Design review of an antibody Fv against tRNA(adenine(34)) deaminase

The starting design is an antibody Fv modelled against the tRNA(adenine(34)) deaminase of the Bacteroidota/Chlorobiota group. All structures and binding effects described here are computed, and none is measured.

Target sequence: MTDDDVMMHRCEALGREAAAKGEAPVGAVIVQNGIIISEAQEASKSKQDITCHAEIEAIRLATQKLHNRILSDCELYTTHEPCVMCSYVIRFHRIRRVVYKNASEYLGGDTSSMPVLTTGEVPAHWSKPPVVERWDDAGG

Starting design: VH: QVQLVQSGAEVRKPGASVKVSCKASGDSFSNYNISWVRQAPGQGLEWMGSIILSLGTAAYAQKFQGRVTITADESTSTAYMELSSLRSEDTAIYYCARAAIGAIYFESWGKGTLVTVSS VL: DIQMTQSPSTLSASIGDRVTITCRASEGKYYDVAWYQQKPGKAPKLLIYKDSTLQSGAPSRFSGSGSGTDFTLTISSLQPDDFATYYCQQNYRSKWTFGGGTKLEIK

Here is the predicted structure of the unmutated complex.
Amino acid sequence: MTDDDVMMHRCEALGREAAAKGEAPVGAVIVQNGIIISEAQEASKSKQDITCHAEIEAIRLATQKLHNRILSDCELYTTHEPCVMCSYVIRFHRIRRVVYKNASEYLGGDTSSMPVLTTGEVPAHWSKPPVVERWDDAGG
Amino acid sequence: QVQLVQSGAEVRKPGASVKVSCKASGDSFSNYNISWVRQAPGQGLEWMGSIILSLGTAAYAQKFQGRVTITADESTSTAYMELSSLRSEDTAIYYCARAAIGAIYFESWGKGTLVTVSS
Amino acid sequence: DIQMTQSPSTLSASIGDRVTITCRASEGKYYDVAWYQQKPGKAPKLLIYKDSTLQSGAPSRFSGSGSGTDFTLTISSLQPDDFATYYCQQNYRSKWTFGGGTKLEIK
């Protein structure tokens, strides 16, 4: 098992917990220095707040724990491709790497016609986009 | 300005353990990551592991997993690295280094601690 | 894990020369390479970070560039203080990897 496998399995467990509560089955973790510093589940229905995606909840917790809005030494793992909203937040906080399992057919920030997660067509003051990798659960 | 002050040189026999300290001087200890990097005589730099000071949680390079323990004491602004089951190949200068907030590069380095392993 | 192959391992040059040191990553999606200068008996000192950003207090004759797998450190006009060993460094998946070093010697 790789480090990515461990982190994604944790995201999947969080996603199953979210689904059991009637949320979308999305889990996310923020990793700094190989260590999980925050974990979150989808909560947009229970909190009646569209911004409470697992990725954004994890980022909120990470910035609080680190007392720092710059997450450029952090990696985000999530079960699902970040949407355009989450992609903007990821880039604003300068997250260094994003790993996701399931692509989105809607407004995914990597694979859709609005690739906010990866585009270089941004203001000059933005940092480089994260490294984006798709996780393969084939065990190898 | 932060300075990293390391403990003095150590001499050990094979099979023993050594614990090196790294004290940060300044007001910002908990907002940083401390890494340990070693350099054998005439050799390059080798990362051993790191600790997130605010969490007290460490991660290790695979080569050192099981032999190295990295800890910190926030109240004294000090990080520690302990290397066990010493061999002659562990003779090296051991540096502590600090990554700035949000950085993956080491802007501050201790002066190094020479550890000599000989019978 | 990422391998960082640094070349040349030793470089002889004269004061006033333009010097280029290269570092190649084994995989092509990584960025934010840092460069360190180390003098004998001293700790490494940060010189360049984020590929091309000069550390505060470092001389302007140092510059960094590169993308993909290939990164360079350039000294535009070599000075006596620049004879040292230089290391590149990258981080991927929270692992720090250094190049093997380039020893810059006076010719």

Numbering is sequential along each chain. In the starting model, heavy CDR-H2 lies against target Q32, I35 and K65, while CDR-H3 meets target N68, S72, D73 and R96. Light CDR-L3 spans the target's N33–G34 loop, E75, R96, R97 and E133, and CDR-L1 and CDR-L2 reach target K128. Each candidate is compared with the incumbent, the best design so far.

1. Predicted binding after T to R at heavy position 57 is worse than that of the incumbent. In CDR-H2, threonine packs against I35 on a target strand. Arginine keeps that contact and adds a hydrogen bond to the backbone of target I36, so the contacts do not explain the decline. The starting design stays.

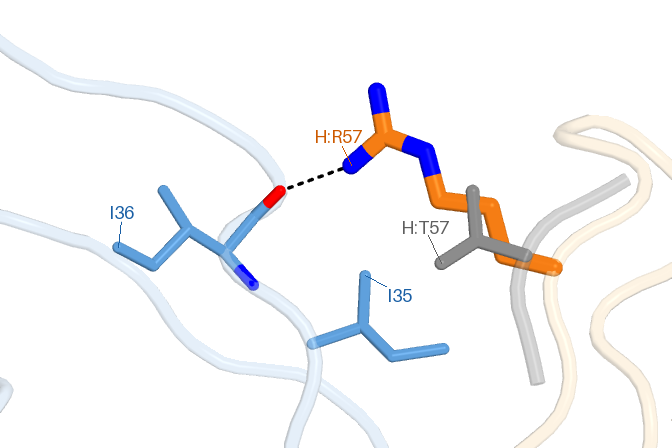
Heavy T to R at position 57 beside target I35 and I36, with the old side chain gray, the new one orange and target residues blue. Each close-up shows one of several predicted models, with close polar atoms joined by dashes; the text counts only contacts that most of the models share.

2. The N to E substitution at light position 91 sharply reduces predicted affinity. This CDR-L3 asparagine hydrogen-bonds through its backbone to target R96. With glutamate, the complex cannot be placed reliably. An acid near an arginine looks attractive, but the existing bond is a main-chain one, which a longer, charged side chain may disturb. N91 stays.

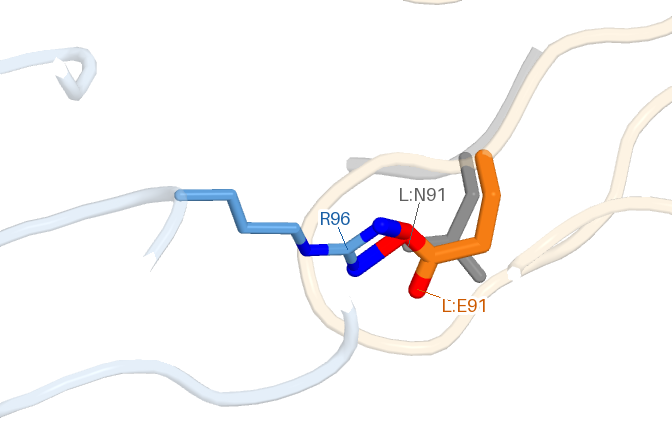
Light N to E at position 91, with target R96.

3. After Y to L at light position 92, predicted affinity is higher. The CDR-L3 tyrosine packs against target R97 and E133 and hydrogen-bonds to the latter. Leucine instead rests on target R96, R97 and V131, plausibly suiting the valine and the nonpolar stems of the arginines. Light R93 trades its salt bridge with target D4 for one with E133, light S94 gains a hydrogen bond to target E75, and heavy A59 picks up target G34. The benefit may therefore come partly from a resettled interface. This candidate becomes the incumbent.

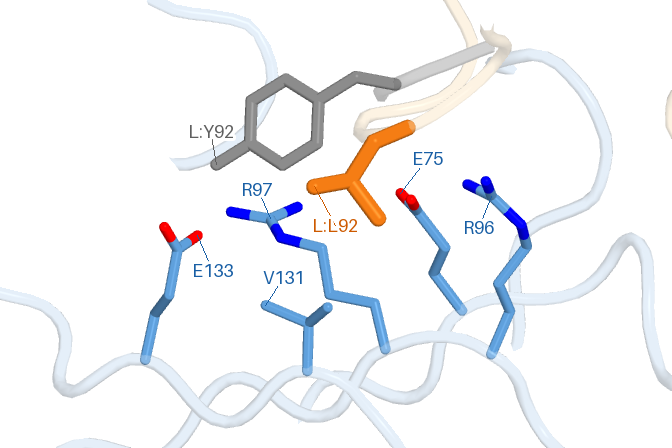
Light Y to L at position 92, with target E75, R96, R97, V131 and E133.

4. Due to A to Y at heavy position 58, the modelled interaction is severely undermined. Both residues only graze target I35 from CDR-H2, so the ring adds no useful packing, and light S94 loses its hydrogen bond to target E75. The added bulk may shift how the Fv sits. Alanine is retained.

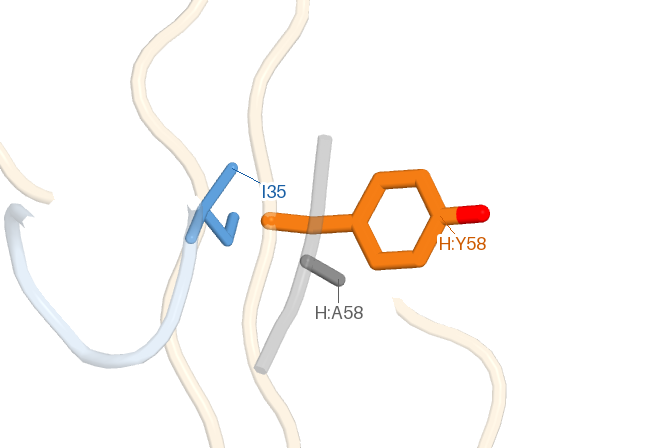
Heavy A to Y at position 58, with target I35.

5. With S to R at light position 94, the predicted association deteriorates greatly. From CDR-L3, serine nestles against target N33 and hydrogen-bonds to the backbone of N33 and G34, as well as to E75. The arginine variant finds no dependable binding arrangement, suggesting that this site is too confined for it despite the nearby acid. The incumbent stands.

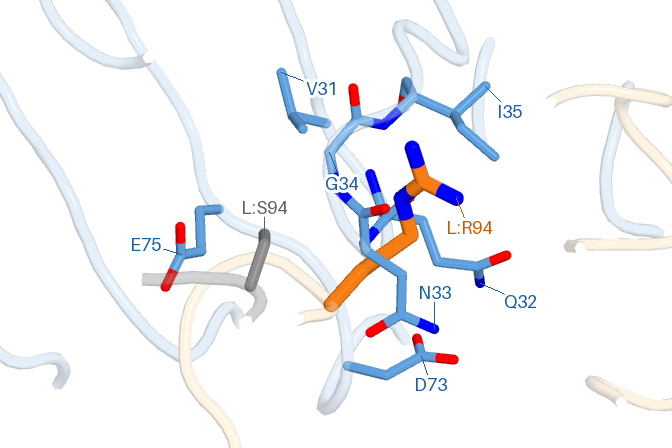
Light S to R at position 94, laid onto the earlier design's pose, with target V31 to I35, D73 and E75.

6. For N to K at light position 91, the prediction is much weaker binding than the incumbent's. Asparagine's backbone bond to target R96 again gives way to a complex with no trustworthy placement. Since both charges fare badly, length or the burial of any charge is a likelier problem than its sign. Asparagine remains.

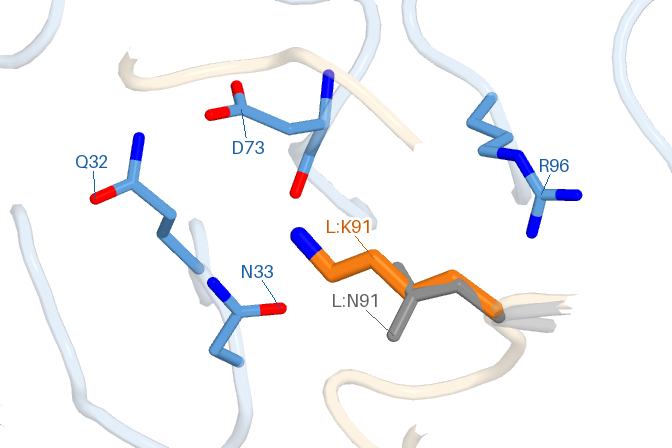
Light N to K at position 91, laid onto the earlier design's pose, with target Q32, N33, D73 and R96.

7. Predicted binding after T to R at heavy position 57, now alongside light L92, is better than that of the incumbent. As before, arginine keeps threonine's packing on target I35 and reaches the backbone of I36. It also approaches the like charge of target K65, with which heavy L55 loses contact. The sequence differs from candidate 1 only at light position 92, so the backbone bond may pay off only in the resettled interface, although the contacts do not show why. Heavy R57 is carried forward.

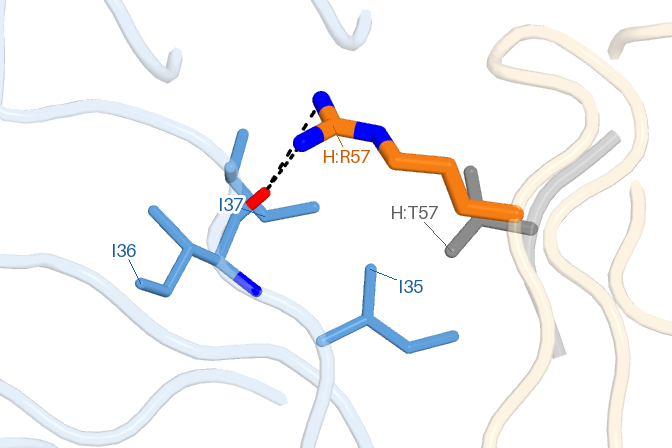
Heavy T to R at position 57, with target I35, I36 and I37.

8. The I to T substitution at heavy position 104 reduces predicted affinity. Both side chains pack from CDR-H3 against target D73 and R96, but with threonine, light L92 loses target V131. The smaller, more polar residue probably fills the space less well, even between charged neighbours. Isoleucine is kept.

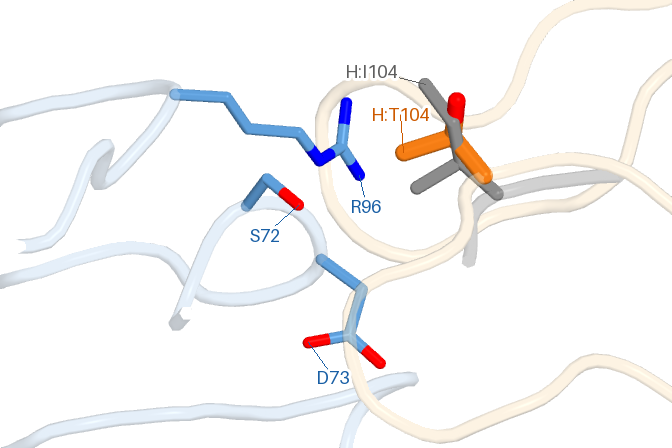
Heavy I to T at position 104, with target S72, D73 and R96.

9. After K to Y at light position 95, predicted affinity is much lower. The CDR-L3 lysine only brushes D3 on a target helix, and tyrosine makes no lasting contact. Light L92 comes away from target R96 and V131, which appears to outweigh relief of the like-charge pairing between light E27 and target E133. Lysine may help maintain the loop's shape, and it stays.

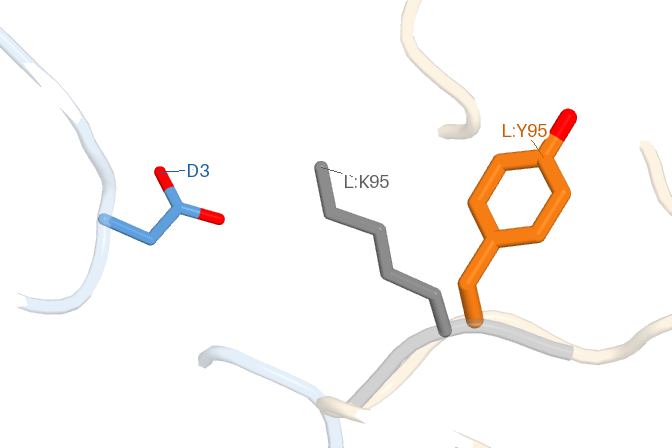
Light K to Y at position 95, with target D3.

10. Due to R to H at heavy position 57, the modelled interaction is undermined. Histidine still packs on target I35 and avoids arginine's like-charge approach to target K65, but it lacks the hydrogen bond to the I36 backbone. Threonine lacks it too, which suggests that arginine's reach matters in this background. R57 remains.

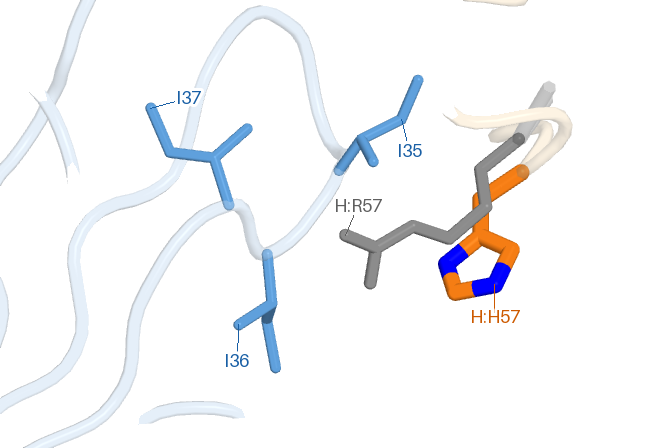
Heavy R to H at position 57, with target I35, I36 and I37.

11. With S to G at light position 94, the predicted association deteriorates sharply. Glycine removes the hydroxyl from a residue that packs on target N33 and hydrogen-bonds to E75 and the G34 backbone, and the model no longer settles on a reliable complex. Smallness alone seems insufficient, and glycine may also loosen the loop. Serine stays.

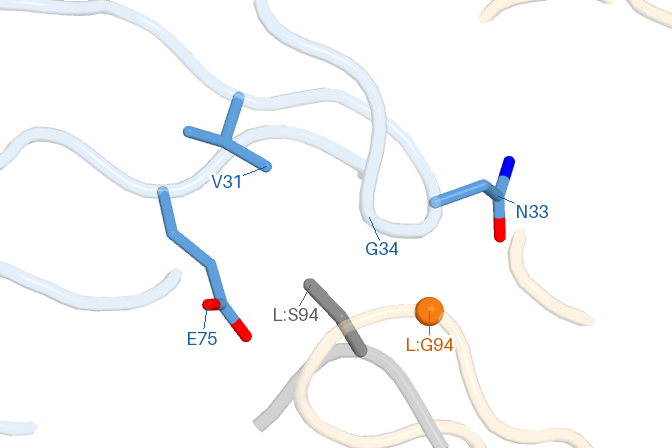
Light S to G at position 94, with target V31, N33, G34 and E75.

12. For I to L at heavy position 52, the prediction is stronger binding than the incumbent's. The CDR-H2 isoleucine packs against target Q32 and I35, whereas leucine makes only glancing contact with these and with target I37 and L66. Light W96 also loses a hydrogen bond to target N33. Leucine's different branching may sit more easily on this largely nonpolar patch, but the contacts do not account for the gain. This candidate becomes the incumbent.

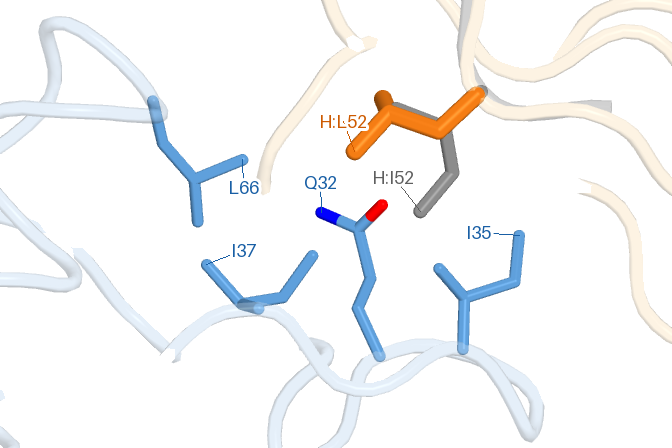
Heavy I to L at position 52, with target Q32, I35, I37 and L66.

13. Predicted binding after N to W at heavy position 33 is far worse than that of the incumbent. This CDR-H1 asparagine hydrogen-bonds to target Q32, while the tryptophan variant cannot be positioned with confidence. A bulky indole probably crowds a spot suited to a compact amide. Heavy N33 is retained.

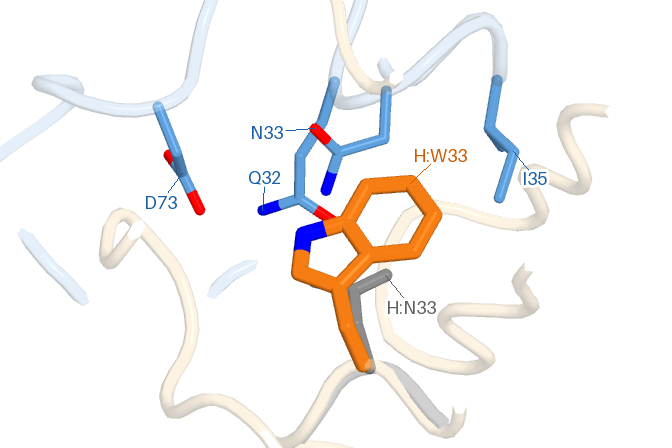
Heavy N to W at position 33, laid onto the earlier design's pose, with target Q32, N33, I35 and D73.

14. The S to T substitution at light position 94 greatly reduces predicted affinity. Threonine packs against target V31, N33 and G34 but makes neither of serine's hydrogen bonds, to E75 or the G34 backbone. Light K95 gains a salt bridge with target D3, but light K29 loses its bridge with target E133, and light Y30 leaves target K128 and P129. Together with the arginine and glycine results, this suggests a need for a small, precisely placed hydroxyl. The incumbent stands.

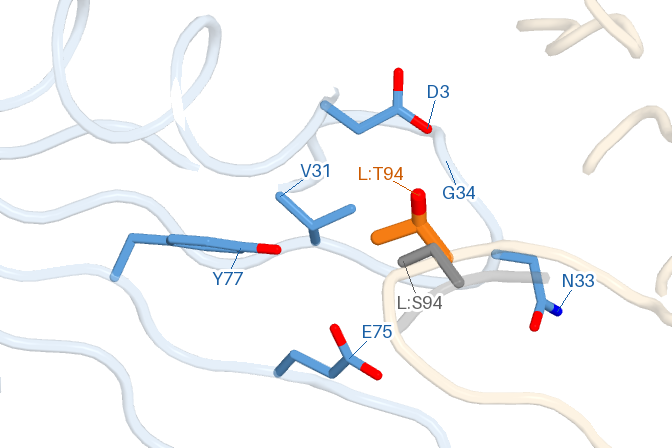
Light S to T at position 94, with target D3, V31, N33, G34, E75 and Y77.

The best design overall is candidate 12, which combines Y to L at light position 92, T to R at heavy position 57 and I to L at heavy position 52. Its modelled interface is confident, and its predicted binding is far better than that of the starting design.

Final design: VH: QVQLVQSGAEVRKPGASVKVSCKASGDSFSNYNISWVRQAPGQGLEWMGSILLSLGRAAYAQKFQGRVTITADESTSTAYMELSSLRSEDTAIYYCARAAIGAIYFESWGKGTLVTVSS VL: DIQMTQSPSTLSASIGDRVTITCRASEGKYYDVAWYQQKPGKAPKLLIYKDSTLQSGAPSRFSGSGSGTDFTLTISSLQPDDFATYYCQQNLRSKWTFGGGTKLEIK

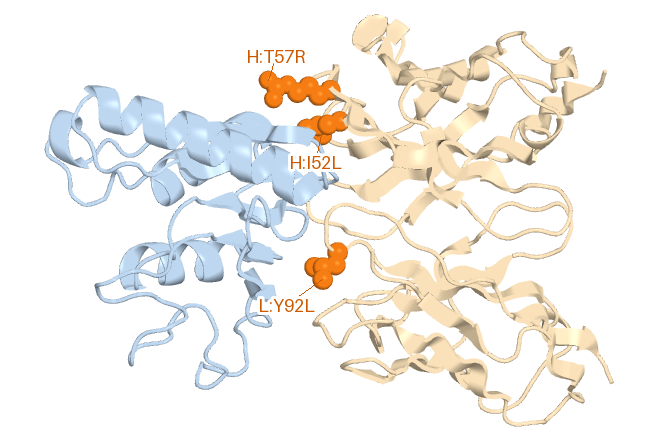
The whole final complex, with the target pale blue, the binder pale orange and side chains that differ from the start as orange spheres.

For this target, the predictions favor compact polar residues around target Q32 to G34: serine at light 94, which also engages target E75, and asparagine at light 91 and heavy 33. They favor aliphatic packing around target R96, from light L92, which extends to target R97 and V131, and from heavy I104. Near target I35 they prefer leucine at heavy 52 and, with light L92 present, arginine at heavy 57. Backbone bonds from heavy G102 to target S72 and D73, and light-chain salt bridges to target K128 and E133, also support the modelled interface, though no candidate tests them directly.

The predictions argue against long charged residues at light 91, arginine, glycine or threonine at light 94, and a smaller polar residue at heavy 104. They also disfavor large aromatics at heavy 33, heavy 58 and light 95, even where the existing residue hardly meets the target.